Side-chain substitutions in a nanobody against a bacterial HigA family antidote protein

The site on this HigA family addiction module antidote protein poses a mixed chemical problem. Helices rich in glutamate lie beside nonpolar side chains and a short loop, so a binder must accommodate negative charge, hydrophobic surface and exposed backbone together. All structures and binding changes here are computational predictions, not measurements.

Target sequence: MTNITKNEFKPNYAVPPGETLEETLEAIGMSQQELAERIGQPLKTINELIQGKTAITADTALQLEKVIGVSAEFWLRLEQQYRETLARLYEQEHLVQILPK

Starting nanobody sequence: QVQLVESGGGLVQPGGSLRLSCAASGSISIYIGSGWYRQAPGKQRELVAHIFSSGRTKYADSVKGRFTISRDNAKNTVYLQMNSLKPEDTAVYYCNERSISGGLGFGPPLEIYDSWGQGTQVTVSS

Here is the predicted structure of the unmutated complex.
């Protein structure tokens, strides 16, 4: 019973949102081109989301829910967690460089 | 719910090898990917290797060429073959599995779930 131990362990940095999107598309057999067509966005926009160059917006999250079925709330939560983790990692890196002993 | 059981950790000398296993059990879900993460004392958890449902893999730079992730789909088991182990590979290794399933057991909206094991200790020391 591994995940009920209450160790509250959460990864600080896991998979960026775009990697989760790419992973999901592969699992359901949908290409990036097909996704772009169905949500009415340019393929370049989908590529940028997957590469992590642009954030998942509320509009995009709703479109993903409609086309893929995974909730908009999930996509937005994933984006928020990713941004929070990046900020925390940056702060930790900065603190280490100025450490008093 | 998916339950993950890791095994294969232990103490090994530098240059040695270990094979970690992560067996998944649970009900029907759409498998989308698995990964191995590690955390050394006082350090952040980091991705070690990830395998997509397609079979594509990704590795941390520090383990490329030494570690191989693989999956046996029939057994729902993910492996991490660790060769040429170094003292800096010492950490607790956690497996992760991602899947799509319905909320109340069926019907939309779907969710992506992350499942985590409790970890297995790998120690590389002379």
């Amino acid at each position: 019973m591994t995940n009920i131990t209450k160790n509250e362990f959460k990864p600080n940095y896991a998979v960026p949102p775009g990697e989760t999107l790419e992973e999901t598309l592969e699992a359901i057999g949908m290409s990036q081109q097909e996704l772009a067509e169905r949500i009415g966005q340019p393929l370049k926009t989908i590529n940028e989301l997957i590469q992590g160059k642009t954030a998942i917006t509320a509009d995009t999250a709703l479109q993903l829910e409609k086309v893929i079925g995974v909730s908009a709330e999930f996509w937005l939560r994933l984006e928020q967690q990713y941004r929070e983790t990046l900020a925390r990692l940056y702060e930790q890196e900065h603190l280490v460089q100025i450490l008093p002993k | 719910q998916v339950q993950l059981v890791e095994s294969g950790g232990g103490l090994v000398q530098p240059g040695g090898s270990l094979r970690l296993s992560c067996a998944a059990s649970g009900s029907i879900s759409i498998y989308i990917g698995s990964g191995w993460y590690r955390q050394a004392p006082g350090k952040q958890r980091e991705l070690v290797a990830h395998i997509f449902s397609s079979g594509r893999t990704k590795y941390a730079d520090s383990v490329k060429g030494r570690f191989t992730i693989s999956r046996d789909n029939a057994k729902n088991t993910v492996y991490l073959q660790m060769n040429s182990l170094k003292p800096e590979d010492t950490a607790v290794y956690y497996c992760n599995e991602r899947s799509i399933s319905g909320g109340l057991g069926f019907g939309p909206p779907l969710e992506i779930y992350d499942s985590w094991g409790q970890g297995t200790q790998v120690t590389v020391s002379s």

Numbering runs sequentially along each chain, without an antibody numbering scheme. Every substitution is in the nanobody, and each mutant is made from and compared with the baseline, the best design so far.

Changing isoleucine 32 to leucine, lysine 58 to leucine and leucine 110 to glutamate is likely detrimental to binding. In the baseline, CDR1 Ile32 rests against target Glu23 and Ala27, and CDR2 Lys58 forms a salt bridge with target Glu19. CDR3 Leu110 lies against target Gly69 and Val70, with backbone hydrogen bonds to Gly69 and Ser71. The mutant cannot be placed reliably, though removing a positive charge and adding a negative one plausibly suits this acidic surface poorly.

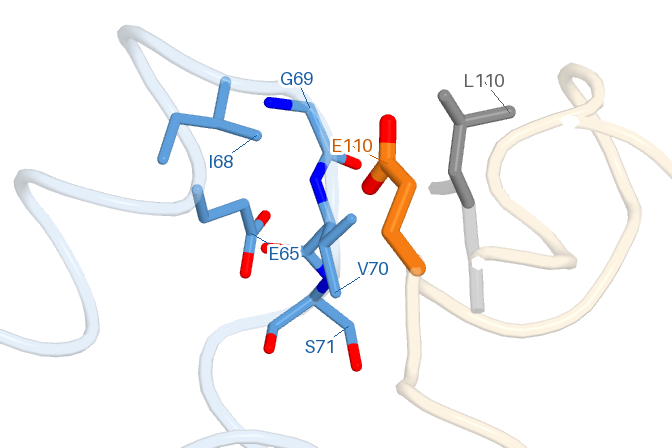
Leucine 110 to glutamate, overlaid on the baseline pose near target Gly69, Val70 and Ser71, with the old side chain gray, the new one orange and target residues blue. Throughout, dashed lines are the polar contacts of just the one model drawn; some don't hold up in repeat predictions, and the text doesn't count them.

Grafting phenylalanine 52 to threonine onto CDR2 improves the predicted grip. Thr52 keeps the ring's contact with target Glu23 and adds a hydrogen bond to Glu26, while the nanobody's His50 settles against Glu23. A small hydroxyl-bearing side chain probably suits these carboxylates better than an aromatic ring. This mutant becomes the baseline.

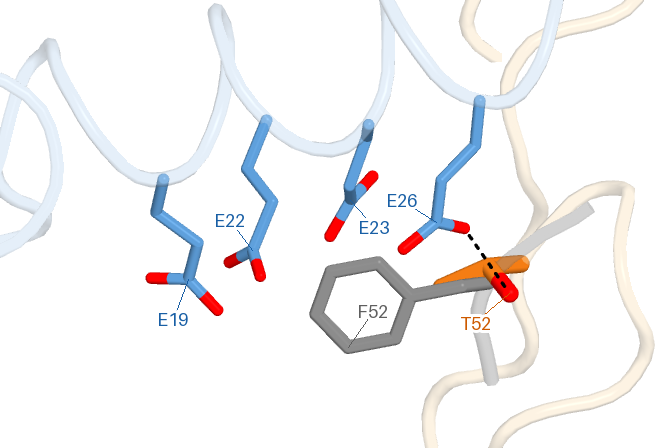
Phenylalanine 52 to threonine, with target Glu23 and Glu26.

When isoleucine 100 to leucine, leucine 110 to isoleucine and isoleucine 112 to tyrosine enter CDR3, predicted affinity falls. Leu100 still meets target Val70, but Ile110 only grazes the loop and lacks the backbone hydrogen bonds. Tyr112 keeps target Phe74 while trading Thr24 and Val70 for Thr20. Nanobody Glu111 also loses its hydrogen bond to Ser71, suggesting that this stretch of CDR3 is dislodged.

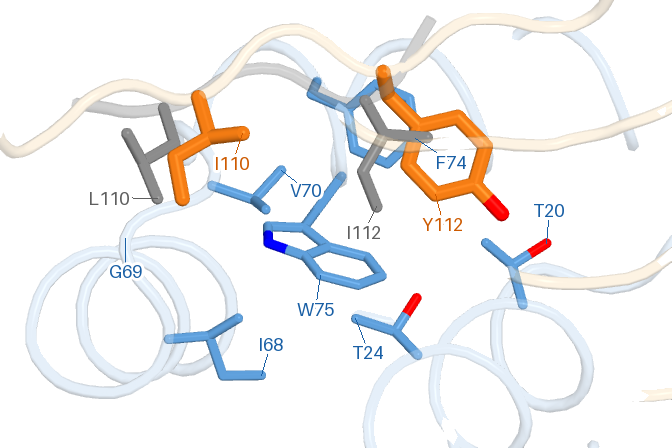
Isoleucine 112 to tyrosine and leucine 110 to isoleucine, with target Thr20, Gly69, Val70 and Phe74.

Lysine 58 to arginine is likely neutral for binding. Either positive side chain forms the salt bridge with target Glu19, and the baseline retains lysine.

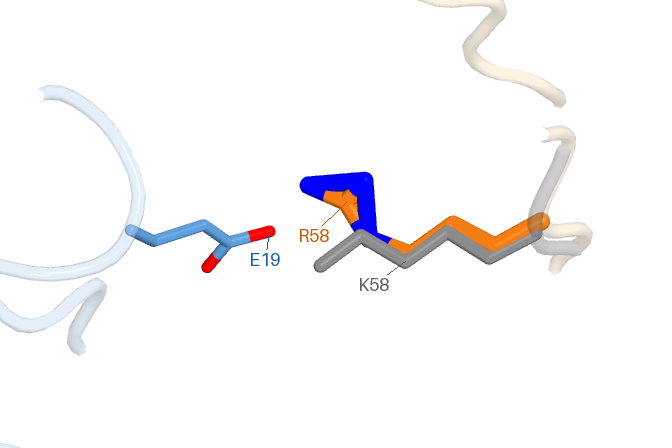
Lysine 58 to arginine, with target Glu19.

Introducing arginine 56 to glutamate, lysine 58 to histidine and proline 109 to histidine greatly loosens the predicted grip. Baseline Arg56 pairs with target Glu22 and Glu26, Lys58 pairs with Glu19, and Pro109 sits against Glu65 and Ser71. No dependable pose emerges. Reversing one charge and largely removing another may turn attraction into repulsion, although the proline substitution could also contribute.

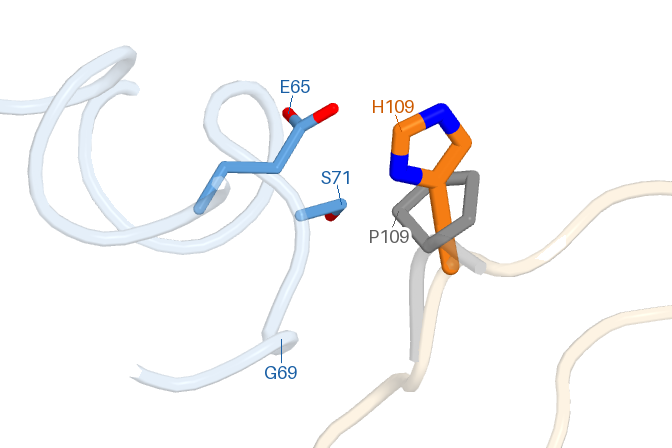
Proline 109 to histidine, with target Glu65, Gly69 and Ser71.

With serine 54 to aspartate, isoleucine 100 to threonine and leucine 110 to isoleucine, predicted affinity falls sharply. The mutant's placement is uncertain. Aspartate would put negative charge where Ser54 hydrogen bonds to target Glu26, threonine would offer Val70 less hydrophobic surface, and isoleucine would branch beside the backbone that pairs with the target loop.

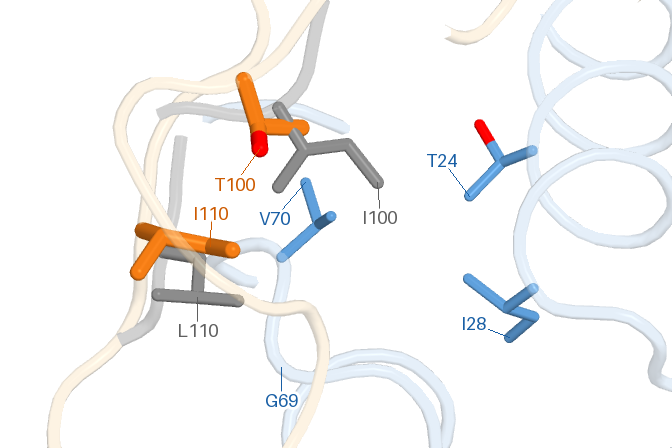
Leucine 110 to isoleucine and isoleucine 100 to threonine, with target Thr24, Ile28, Gly69 and Val70.

Combining serine 53 to asparagine, serine 101 to glycine and phenylalanine 106 to glycine is likely beneficial for binding. Asn53 touches target Ala27 just as serine does, and CDR3 positions 101 and 106 make no persistent target contact before or after. The contacts do not explain the gain. All three substitutions pass into the baseline.

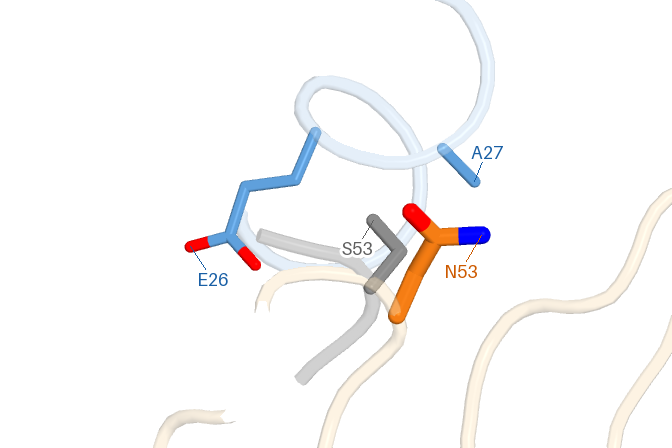
Serine 53 to asparagine, with target Glu26 and Ala27.

Grafting on serine 54 to alanine and arginine 56 to leucine loosens the modelled grip. The hydrogen bond to target Glu26 and the salt bridges to Glu22 and Glu26 give way to faint contact with Glu26. Nonpolar side chains apparently leave these carboxylates without suitable partners.

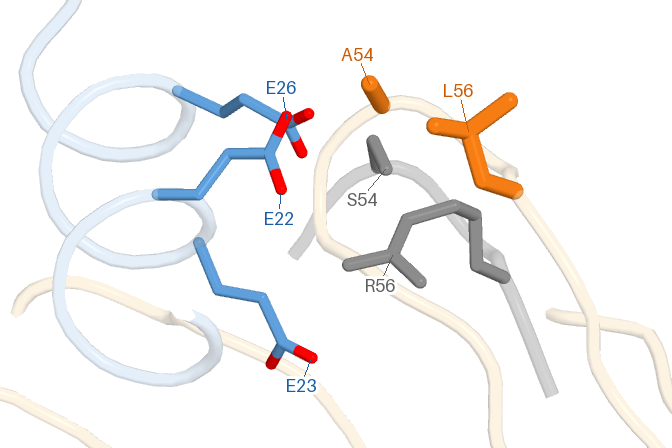
Arginine 56 to leucine and serine 54 to alanine, with target Glu22, Glu23 and Glu26.

When isoleucine 32 to leucine, asparagine 53 to serine and leucine 110 to isoleucine are introduced, expected affinity drops. Positions 32 and 53 keep their contacts with target Glu23 and Ala27. Ile110 still lies against the loop and bonds to the Ser71 backbone, but the hydrogen bond to Gly69 disappears. That loss may contribute, and a new salt bridge from nanobody Arg98 to Glu23 does not rescue the mutant.

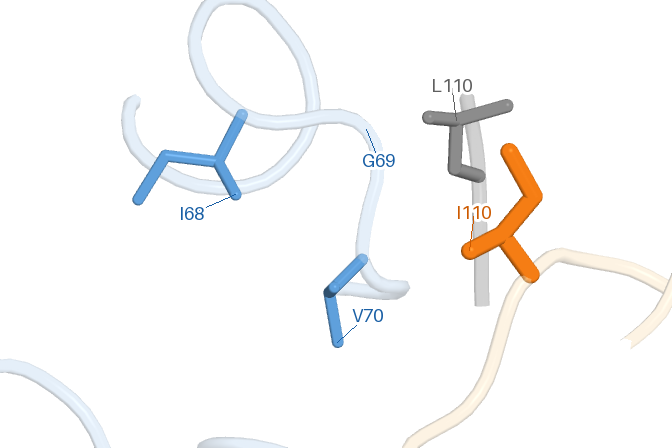
Leucine 110 to isoleucine, with target Ile68, Gly69 and Val70.

Glutamate 111 to arginine is predicted to be detrimental to binding. Glu111 hydrogen bonds to target Ser71 and forms a salt bridge with Arg77, whereas Arg111 merely brushes Glu73. Nanobody Trp116 gains contact with target Phe9, without making up the loss. Despite the site's overall acidity, this position appears to need a partner for a local positive charge.

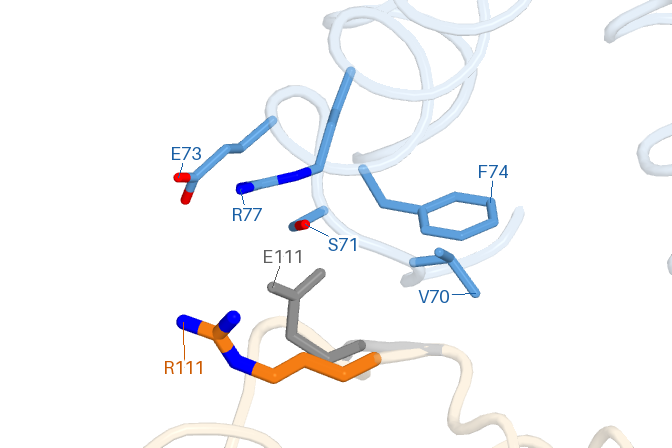
Glutamate 111 to arginine, with target Ser71, Glu73 and Arg77.

Adding isoleucine 32 to valine, histidine 50 to glutamine and leucine 110 to phenylalanine substantially weakens the predicted grip. In the baseline, Ile32 and CDR2 His50 both meet target Glu23, the histidine with a hydrogen bond. No trustworthy complex results. Altered contact with Glu23 or crowding of the target loop by Phe110 could be responsible.

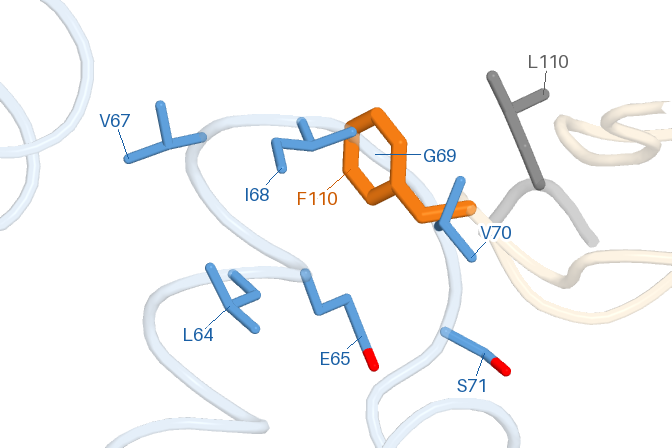
Leucine 110 to phenylalanine, overlaid on the baseline pose near target Glu65, Gly69, Val70 and Ser71.

When glycine 33 to alanine and glycine 102 to proline are put in, predicted affinity rises. Neither glycine holds a lasting target contact. Ala33 in CDR1 lightly touches target Glu23, Pro102 in CDR3 has no regular partner, and nanobody Glu111 gains contact with target Phe74. Replacing flexible glycines may steady the loops, though the two effects cannot be separated. Both substitutions join the baseline.

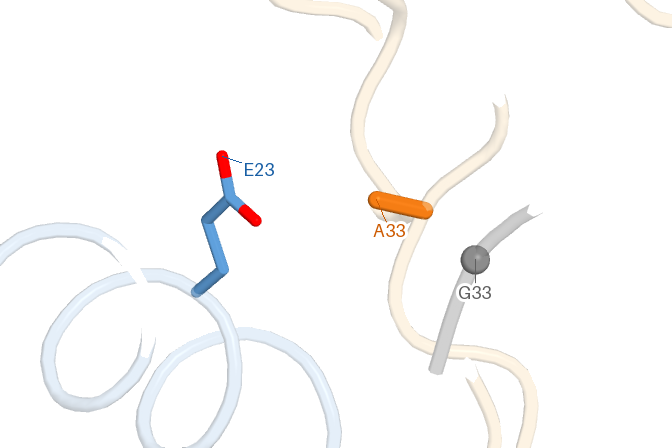
Glycine 33 to alanine, with target Glu23.

The set of isoleucine 30 to serine, isoleucine 32 to valine and threonine 52 to serine is likely detrimental to binding. CDR1 position 30 loses its contact with target Ala27, while Val32 and Ser52 still reach Glu23. Nanobody Ile112 gains target Thr24, but Glu111 loses Phe74. Each substitution removes nonpolar bulk, which may leave a poorer fit against the helix.

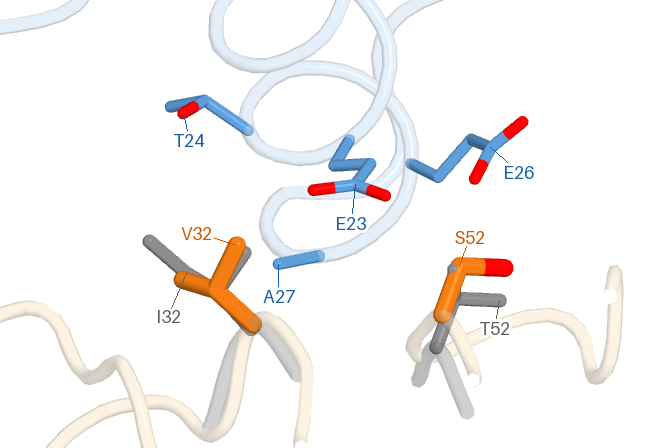
Isoleucine 32 to valine and threonine 52 to serine, with target Glu23, Thr24, Glu26 and Ala27.

Grafting isoleucine 100 to leucine alone loosens the computed grip. Ile100 skims target Thr24, Ile28 and Val70, and leucine skims only the latter two. Again, nanobody Ile112 gains Thr24 and Glu111 loses Phe74. These shifts are modest, but they suggest that side-chain shape here influences how CDR3 seats.

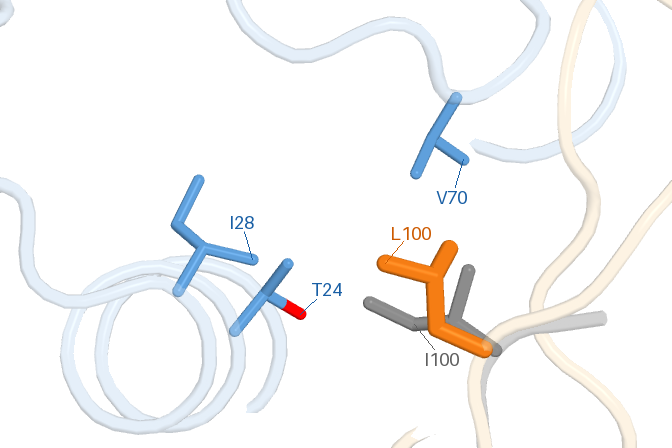
Isoleucine 100 to leucine, with target Thr24, Ile28 and Val70.

With isoleucine 32 to glycine, arginine 98 to phenylalanine and leucine 110 to tyrosine, modelled affinity falls steeply. The binding arrangement is unresolved. Glycine removes the side chain facing target Glu23, phenylalanine cannot supply the hydrogen bond from CDR3 Arg98 to Thr20, and tyrosine may be too large beside Gly69 and Val70.

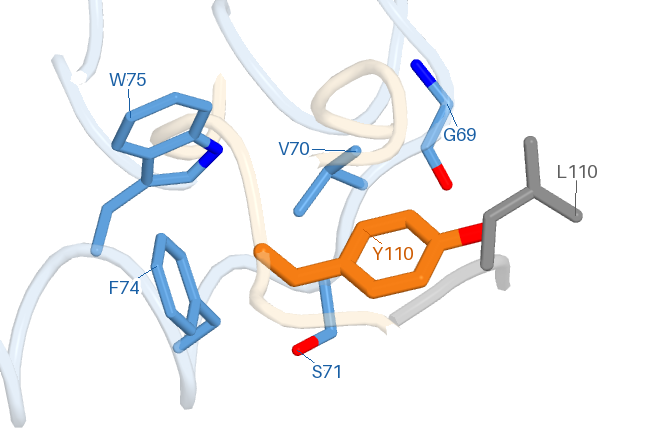
Leucine 110 to tyrosine, overlaid on the baseline pose near target Gly69, Val70, Ser71 and Phe74.

Combining isoleucine 32 to proline, arginine 56 to tryptophan and aspartate 114 to proline is likely very detrimental to binding. Baseline Ile32 contacts target Glu23, Arg56 pairs with Glu26, and CDR3 Asp114 just reaches Asn3. The mutant has no credible placement. Tryptophan cannot replace the salt bridge, and the prolines may distort their loops.

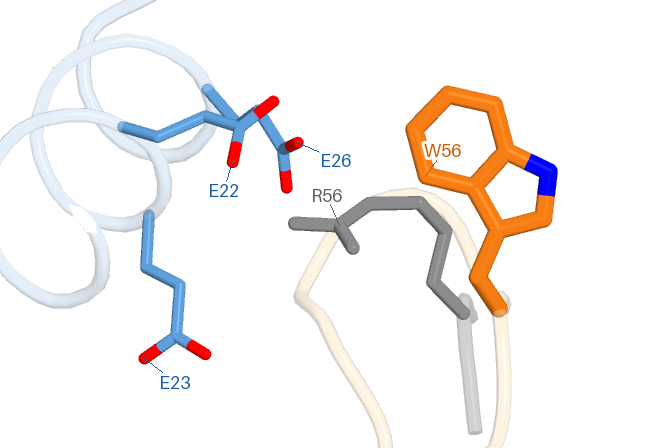
Arginine 56 to tryptophan, overlaid on the baseline pose near target Glu22, Glu23 and Glu26.

Grafting on isoleucine 30 to valine, isoleucine 32 to arginine and asparagine 53 to isoleucine greatly loosens the predicted grip. The original residues cover target Glu23 and Ala27, and the mutant yields no reliable pose. Although arginine complements glutamate in charge, it may not fit here, and the accompanying substitutions prevent a firm assignment.

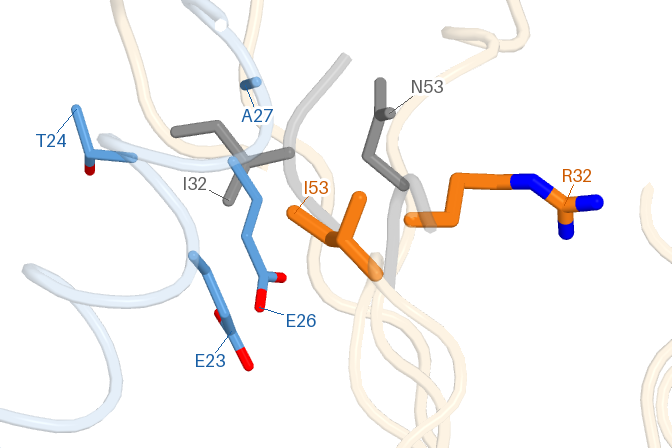
Asparagine 53 to isoleucine and isoleucine 32 to arginine, with target Glu23, Glu26 and Ala27.

The best design overall carries glycine 33 to alanine, phenylalanine 52 to threonine, serine 53 to asparagine, serine 101 to glycine, glycine 102 to proline and phenylalanine 106 to glycine. It is predicted to bind far better than the starting nanobody, with a confidently modelled interface.

Final nanobody sequence: QVQLVESGGGLVQPGGSLRLSCAASGSISIYIASGWYRQAPGKQRELVAHITNSGRTKYADSVKGRFTISRDNAKNTVYLQMNSLKPEDTAVYYCNERSIGPGLGGGPPLEIYDSWGQGTQVTVSS

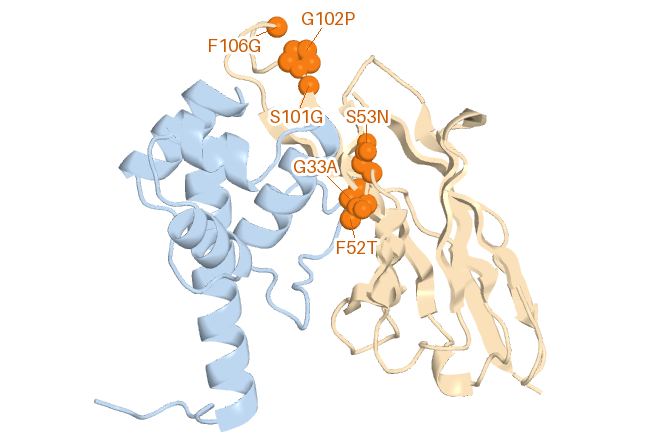
The final complex, with the target pale blue, the nanobody pale orange and side chains that differ from the start as orange spheres.

Against the target's acidic helix, the predictions favor hydrogen-bond donors and positive charge: nanobody His50 at Glu23, Ser54 and Arg56 at Glu26, and Arg98 at Thr20. Threonine is preferred to phenylalanine at position 52, although its hydrogen bond to Glu26 does not persist in the final model, nor does the salt bridge from Lys58. Ile30, Ile32 and Asn53 cover target Glu23 and Ala27, while framework Arg45 and Leu47 meet Phe9 and Tyr13.

Around the target loop, the predictions favor Pro109 beside Glu65, Leu110 with its backbone paired to Gly69 and Ser71, a negative Glu111 facing Arg77, and isoleucines at 100 and 112 near Val70. They disfavor arginine at 111 and leucine at 100, each tested alone. Acidic or nonpolar replacements at 54 and 56, and any replacement tried for Ile32 or Leu110, also appear best avoided, though that evidence comes only from combined substitutions.